Substitutions in a nanobody against an Aureobasidium protein

A phenylalanine on a loop, with a second phenylalanine beside it, was the landmark of this site on the Cryptic loci regulator 2 N-terminal domain-containing protein from Aureobasidium. The sequence used may represent only one domain. All structures and outcomes here were computed, and none was checked by experiment.

Target sequence: MNAPPPPPPAAAANAFFDLSLLPGSNGTGRQPRANHGYVLIAGNQDPRAPHYLSKLSGKYSSRYGVAVQFTNLPQGYTLWWKAKPGRFTRNGTPVGAFYVYGHPRGPFRSVGTLIVHLHSIINNVAPCQCVKC

Starting nanobody, numbered sequentially along the chain: QVQLVESGGGLVQAGGSLRLSCAASGSISSFFLMGWYRQAPGKQRELVAAIFSGGRTTYADSVKGRFTLSRDNAKNTVYLQMNSLKPEDTAVYYCNVAGRDSYWGQGTQVTVSS

Predicted starting complex, target first:
């Protein structure tokens, strides 16, 4: 006796895609300098990782008119956080910025610049149109 | 606007092969990705294989070398050829077409017996 298959996702659910499966991302594994205040945002236990991916996916989807949620960064890229000196929230928590390292020419400091790089990778655009390439 | 119909699932012995088909009704000339996902009981749905509008294809590491994605634009159909099947491949397989909107098929069961 075969059980019925589970129901499909809602018709409006975005496609999800693991960017680490894309070849040719230019990811070298470059990291920020040690002891310069960068904190690696690693693993799914840190809620900042899915939050960053959600922002990245939203910006990409809006810019390029697509319905997609990315579930990882490309191979060779990592997410970091660094506190801005002297900047704190009302509750005394440090304010900082996110950085995506891996590209040989330095980190991406915004989702807006990173999505251009991702678009070039996904669409096999040569040369890559992003500000780093 | 787009309806996806999967077919080709079934029961097969380990080492065997199956070919899944996903036929789209309506126009899909303006897509971002087309591909196959799978979900085993108690697990999250995962990507198996995808083709992007620029022609680039990708595969999950667990299926590389065994599964091949192909597309027939004239028939608005994508195919997943699954060779050397293993019990770990047992899942419901879903077709997805994503562009401005995302469309999912209803799923087709693949069961691989040892």
């Amino acid at each position: 006796m075969n059980a019925p298959p589970p129901p499909p996702p809602a018709a409006a659910a975005n496609a999800f895609f693991d960017l680490s499966l894309l070849p040719g991302s230019n990811g070298t594994g470059r990291q920020p300098r040690a002891n310069h205040g960068y904190v690696l945002i690693a693993g799914n236990q840190d809620p900042r990782a899915p939050h960053y991916l959600s922002k990245l996916s939203g910006k990409y989807s809006s810019r390029y008119g697509v319905a997609v949620q990315f579930t990882n960064l490309p191979q060779g890229y990592t997410l970091w956080w660094k506190a801005k000196p002297g900047r704190f929230t009302r509750n005394g928590t440090p304010v900082g910025a996110f950085y995506v390292y891996g590209h040989p020419r330095g980190p991406f400091r915004s989702v807006g610049t990173l999505i251009v790089h991702l678009h070039s990778i996904i669409n096999n655009v040569a040369p890559c149109q992003c500000v780093k390439c | 606007q787009v309806q996806l119909v999967e077919s080709g699932g079934g029961l097969v012995q380990a080492g065997g092969s199956l070919r899944l088909s996903c036929a789209a009704s309506g126009s899909i000339s303006s897509f971002f990705l087309m591909g196959w996902y799978r979900q085993a009981p108690g697990k999250q749905r995962e990507l198996v294989a995808a083709i992007f509008s620029g022609g680039r294809t990708t595969y999950a590491d667990s299926v590389k070398g065994r599964f091949t994605l192909s597309r027939d634009n004239a028939k608005n159909t994508v195919y997943l050829q699954m060779n050397s099947l293993k019990p770990e491949d047992t899942a419901v397989y879903y077709c997805n077409v994503a562009g401005r909107d995302s469309y999912w098929g209803q799923g087709t069961q693949v069961t691989v017996s040892s």

In the starting model, the nanobody's framework residues Tyr37, Arg45 and Trp104 surrounded target Phe16, while its Leu47, Phe52 and Thr58 met target Phe17. CDR2 reached the helix bearing Ile122, and CDR3 lay along loops around Ala15 and Ala67. Each round altered the incumbent, the best design so far, and was compared with it. Substitutions always refer to the nanobody.

Round 1. With p.Tyr59Lys in CDR2 and p.Ser102Glu in CDR3, the modelled interface deteriorated sharply. Tyr59 had only grazed target Leu21, whereas Ser102 had hydrogen-bonded to the backbone of target Ala13 and Ala15 and rested against Asn14. The variant could not be placed reliably. A long, charged glutamate may have been a poor replacement for that small hydroxyl, although the lysine could also have been responsible.

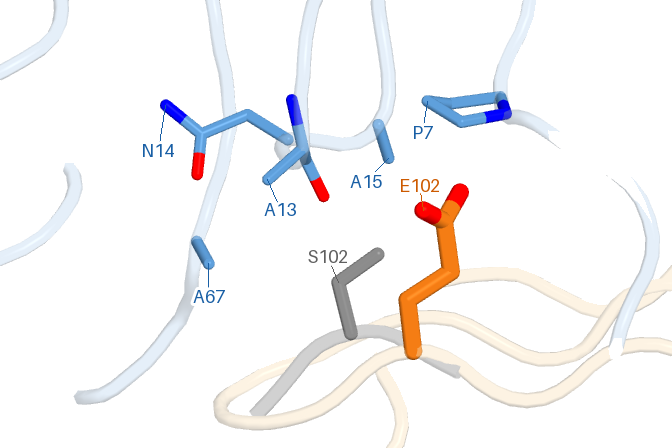
Close-up of p.Ser102Glu near target Ala13, Asn14 and Ala15, with the old side chain gray, the new one orange and target residues blue. Dashes in these pictures mark polar contacts in a single prediction; only those that persist from model to model count as bonds in the text.

Round 2. Combining p.Phe32Leu in CDR1 with p.Arg100Pro in CDR3 ranked far lower. Phe32 had spanned target Tyr60, Val66, Val68 and Ile122, but leucine reached only the valines. Proline, like arginine, skimmed the target's Gly65 to Ala67, and framework Trp104 lost Phe16. Reduced packing or a constrained CDR3 backbone might have explained the drop.

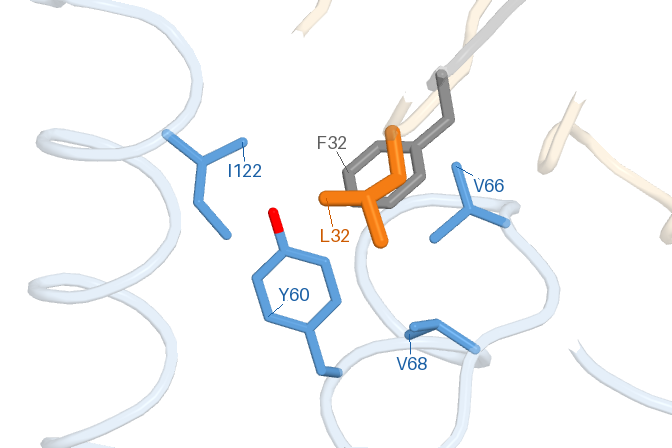
Position 32 in p.Phe32Leu, with target Tyr60, Val66, Val68 and Ile122.

Round 3. The predicted effect of p.Ser102Ile alone was negative. Isoleucine lay against target Ala13, Asn14 and Ala15 but had no hydroxyl to bond with their backbone. The pose shifted, giving the nanobody's Phe32 and Ser53 new contacts while its Tyr37 and Arg45 stopped packing against Phe16. Nonpolar contact apparently could not replace serine's hydrogen bonds.

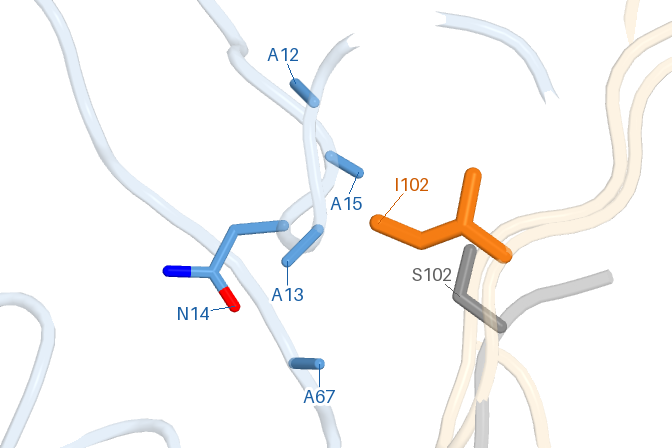
The p.Ser102Ile substitution beside target Ala13, Asn14 and Ala15.

Round 4. After p.Arg100Ser, the ranking was essentially unchanged, and the incumbent stayed. Both side chains made only marginal contact with target Gly65, Val66 and Ala67, suggesting that arginine's length and charge contributed little there.

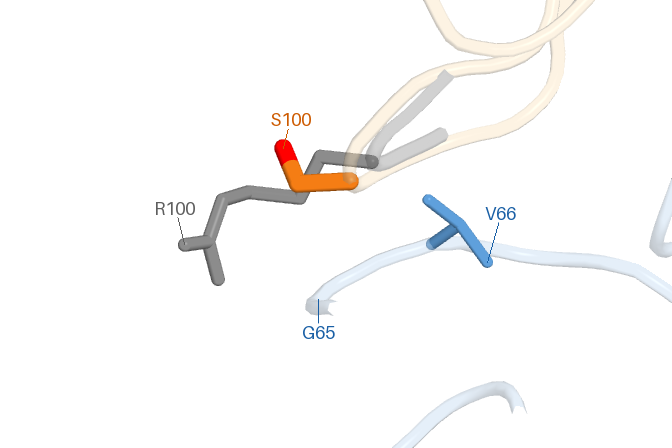
A view of p.Arg100Ser with target Gly65 and Val66.

Round 5. The pair p.Phe32His and p.Thr58Leu had a roughly neutral predicted effect and was not kept. Histidine retained only target Val66 from the patch Phe32 had covered. In CDR2, Leu58 kept target Phe17 and Leu22 but lost Leu21. Nanobody Arg100 gained a backbone hydrogen bond with Gly65, while Ser102 lost its bond to Ala15 and Trp104 left Phe16. Unless gains masked the loss, Phe32's broad packing was dispensable.

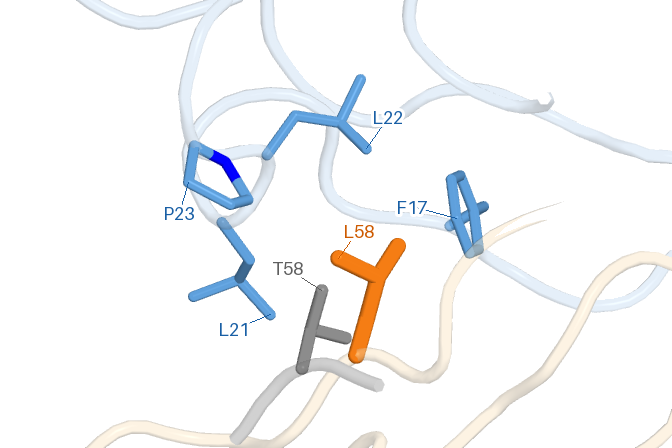
Target Phe17, Leu21, Leu22 and Pro23 around p.Thr58Leu.

Round 6. Introducing p.Gly99Trp in CDR3 made the modelled interface deteriorate greatly. The backbone hydrogen bond between position 99 and target Ala67 survived, but the large ring added no packing. Nanobody Arg45 and Trp104 lost Phe16, and Thr58 traded packing on Leu22 for a bond to the Leu21 backbone. Accommodating so much bulk may have disturbed the nanobody's seating.

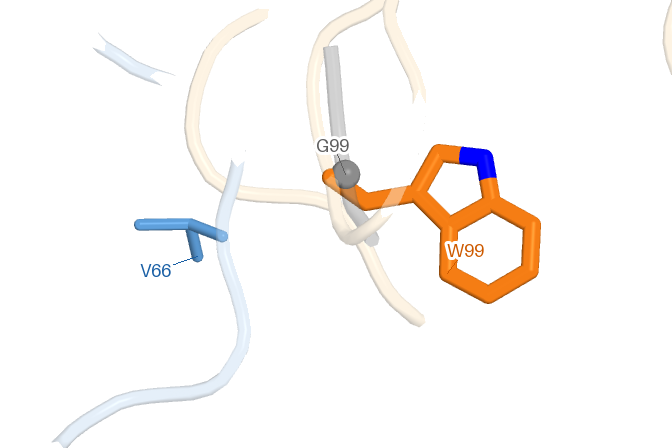
The p.Gly99Trp substitution next to target Val66.

Round 7. With p.Gly54Ser in CDR2, the modelled interface improved, and the variant became the incumbent. Glycine had made no consistent contact. Serine hydrogen-bonded to the backbone of target Ile122 and rested against Asn123. Carbonyls near the end of a helix often lack partners within it, which probably made a small hydroxyl useful here.

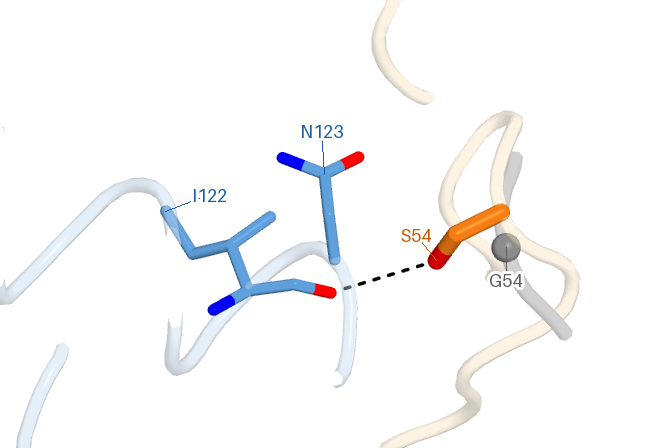
Target Ile122 and Asn123 alongside p.Gly54Ser.

Round 8. A variant carrying p.Ala98Val in CDR3 ranked much lower. Valine pressed against target Ala15 and Ala67, which alanine had merely brushed. Elsewhere, nanobody Arg45 lost Phe16, Tyr94 lost a bond to the Pro6 backbone, and Thr58 again exchanged Leu22 for the Leu21 backbone. The branched side chain may have acted as a wedge, adding local contact at the expense of the wider fit.

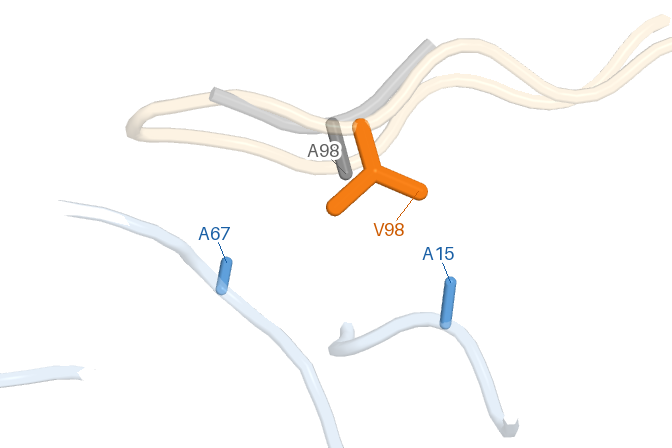
Close-up of p.Ala98Val with target Ala15 and Ala67.

Round 9. Together, p.Gly99Val and p.Ser102Met had a strongly negative predicted effect. No dependable pose emerged to compare with the incumbent's hydrogen bonds from Gly99 to target Ala67 and from Ser102 to Ala13 and Ala15. Losing the serine hydroxyl was a plausible cause, given round 3, but valine's share remained unknown.

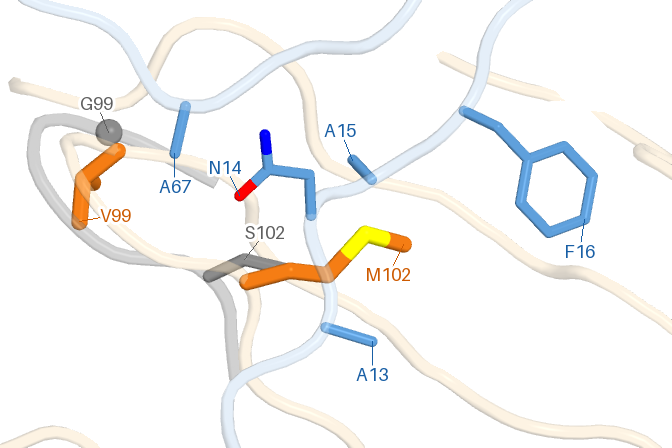
The p.Gly99Val and p.Ser102Met variant laid onto the earlier design's pose, near target Ala13 to Phe16 and Ala67.

Round 10. The modelled interface deteriorated severely with p.Phe52Lys in CDR2. Phe52 had bridged target Phe17 and Ile122, joining the loop and helix parts of the site. With lysine, the position of the nanobody became uncertain. A flexible, charged side chain was probably ill suited to this hydrophobic gap.

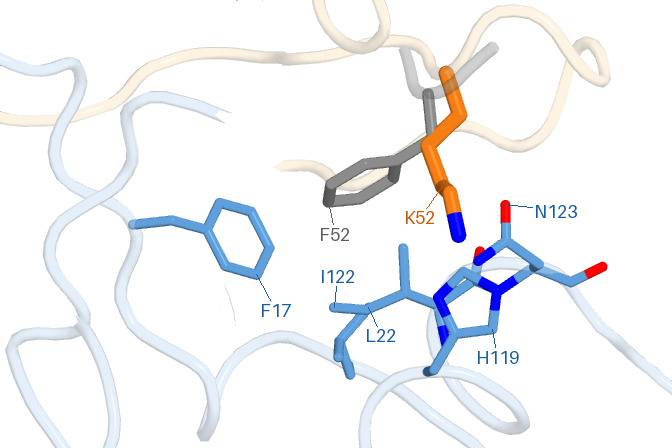
The p.Phe52Lys variant laid onto the earlier design's pose, with target Phe17, Leu22 and Ile122.

Round 11. Pairing p.Leu33Ile in CDR1 with p.Gly99Phe ranked far below the incumbent. Leu33 had contacted target Phe17, whereas isoleucine met Val66 and Val68. Nanobody Phe32 lost both valines and Tyr60. Phe99 kept the backbone bond with Ala67 and added another with Val66, to no net benefit. A large ring at position 99 was again suspect, though the rearranged CDR1 contacts offered another explanation.

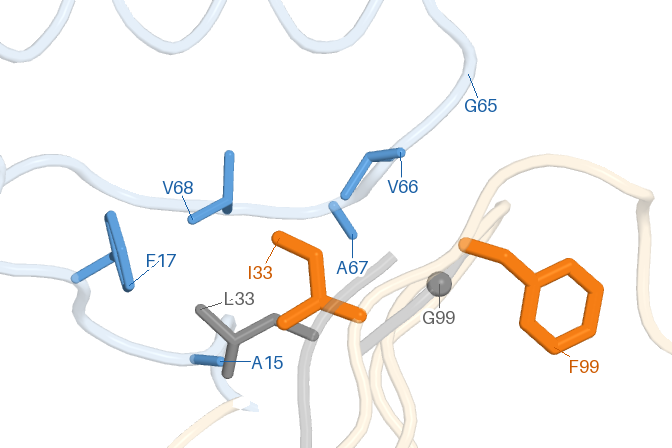
Both p.Leu33Ile and p.Gly99Phe, with target Phe17, Val66, Ala67 and Val68.

Round 12. For p.Asp101Phe with p.Tyr103Ile, both in CDR3, the predicted effect was negative. Before and after, position 101 scarcely reached target Ala67, and position 103 scarcely reached Ala11. Framework Val92 and Tyr94 lost contact with target Pro5 and Pro6, respectively. The local contacts did not explain the decline.

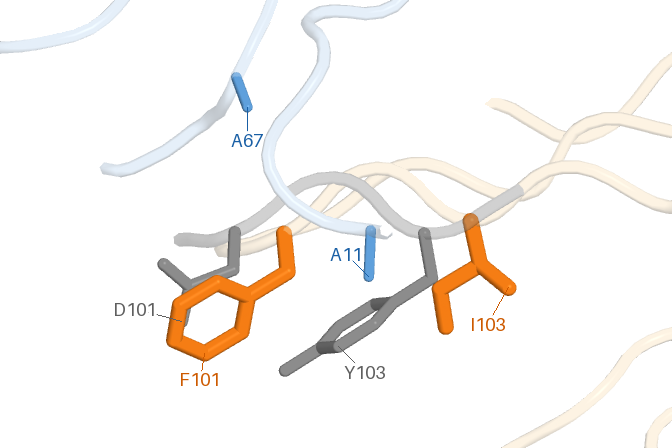
Target Ala11 and Ala67 near p.Asp101Phe and p.Tyr103Ile.

Round 13. The design with p.Arg56Gln in CDR2 and p.Arg100Lys ranked substantially lower. Arg56 had hydrogen-bonded to the backbone of target Pro23 and Ile121. The nanobody adopted a different pose, with Gln56 against Phe17, Asp18 and Leu21 and bonded to the Asp18 backbone. The backbone at position 100, previously near Gly65 to Ala67, now bonded to Asn123. Since that position had tolerated serine, losing Arg56's long reach seemed the likelier cause.

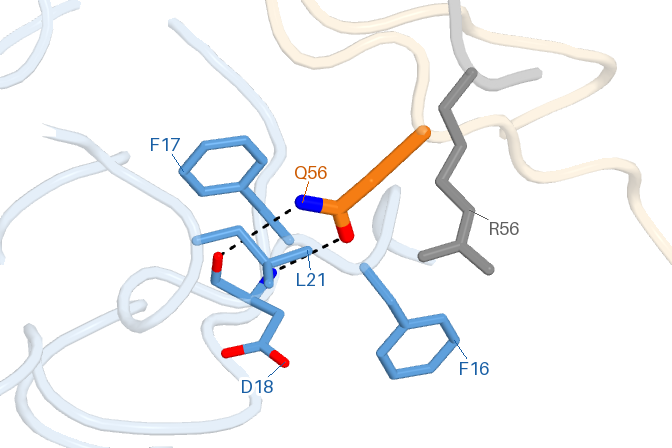
The p.Arg56Gln substitution near target Phe17, Asp18 and Leu21, with the old binder laid onto the new pose.

Round 14. Under p.Phe32Met and p.Phe52Tyr, the modelled interface deteriorated markedly. Phe32 had faced the target's Val66 patch and Phe52 had joined Phe17 to Ile122, but the variant had no trustworthy placement. Tyrosine's hydroxyl might have been hard to bury in that nonpolar space, although this round could not separate the substitutions.

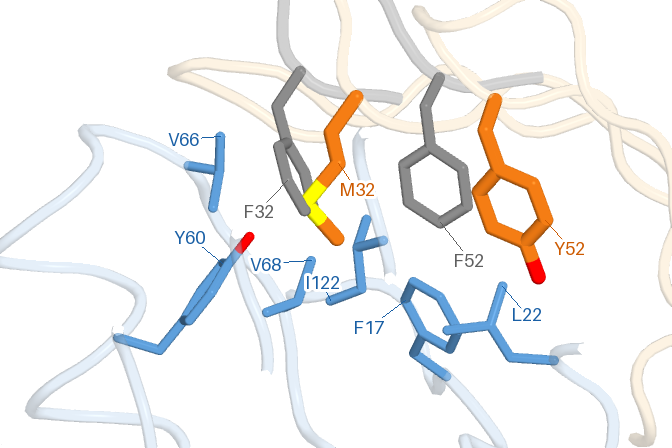
The p.Phe32Met and p.Phe52Tyr substitutions with target Phe17, Tyr60, Val66, Val68 and Ile122.

Round 15. The combination of p.Thr58Gly and p.Gly99Thr ranked far higher and was carried forward. Thr58 had packed against target Phe17 and Leu22, which glycine hardly touched, and framework Leu47 lost Leu21. Thr99 preserved the backbone bond with Ala67. No new contact accounted for the gain. Glycine may have relieved crowding, or threonine may have steadied CDR3, but neither was tested alone.

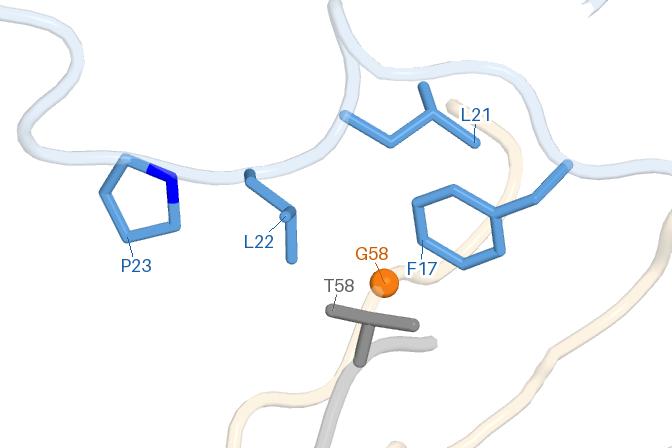
Close-up of p.Thr58Gly facing target Phe17, Leu21, Leu22 and Pro23.

Round 16. On its own, p.Phe32Met left the ranking about level and was not adopted. In this incumbent, Phe32 only grazed target Val66. Methionine packed against it, while nanobody Leu33 switched from Phe17 to Val68. This tolerance pointed toward Tyr52 as the problem in round 14, although the background had since changed.

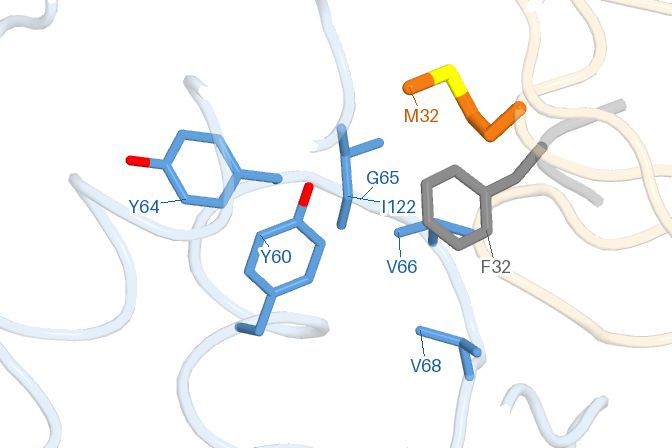
The p.Phe32Met substitution with target Tyr60, Val66, Val68 and Ile122.

Round 17. The predicted effect of p.Leu33Ile with p.Ser102Tyr was strongly negative. Leu33's packing on target Phe17 and Ser102's bonds to Ala13 and Ala15 were both at stake, and no convincing pose was found. Tyrosine's hydroxyl probably sat too far out to stand in for serine's, though isoleucine may have contributed.

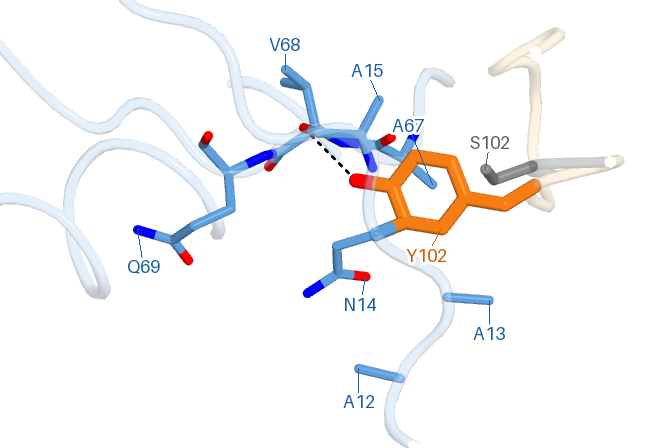
A view of p.Ser102Tyr beside target Ala13, Asn14 and Ala15.

The best design came from round 15 and carried p.Gly54Ser, p.Thr58Gly and p.Gly99Thr. It ranked far higher than the start, with a confidently predicted interface.

Final nanobody: QVQLVESGGGLVQAGGSLRLSCAASGSISSFFLMGWYRQAPGKQRELVAAIFSSGRTGYADSVKGRFTLSRDNAKNTVYLQMNSLKPEDTAVYYCNVATRDSYWGQGTQVTVSS

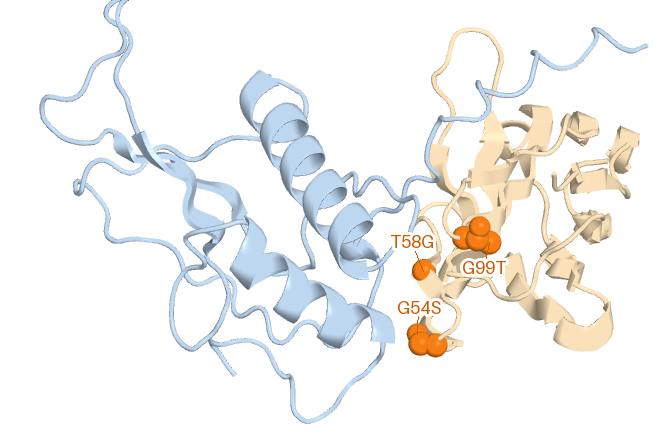
The whole final complex, with the target pale blue, the nanobody pale orange and side chains that differ from the start as orange spheres.

Overall, the predictions favored a binder that enclosed the target's paired phenylalanines and hydrogen-bonded to its exposed backbone. Nanobody Tyr37 and Arg45 held Phe16, while Leu33, Leu47, Ala50 and Phe52 surrounded Phe17, with position 52 apparently needing a nonpolar ring. Serines at 54 and 102 suited the backbone at target Ile122 and at Ala13 and Ala15, respectively, and the long Arg56 reached that of Pro23 and Ile121. Gly58 and Thr99 were favored as a pair, while positions 32 and 100 accepted some variation. The models argued against charge at 52, extra bulk at 98, large rings at 99 and larger replacements for Ser102, even when these added local contacts.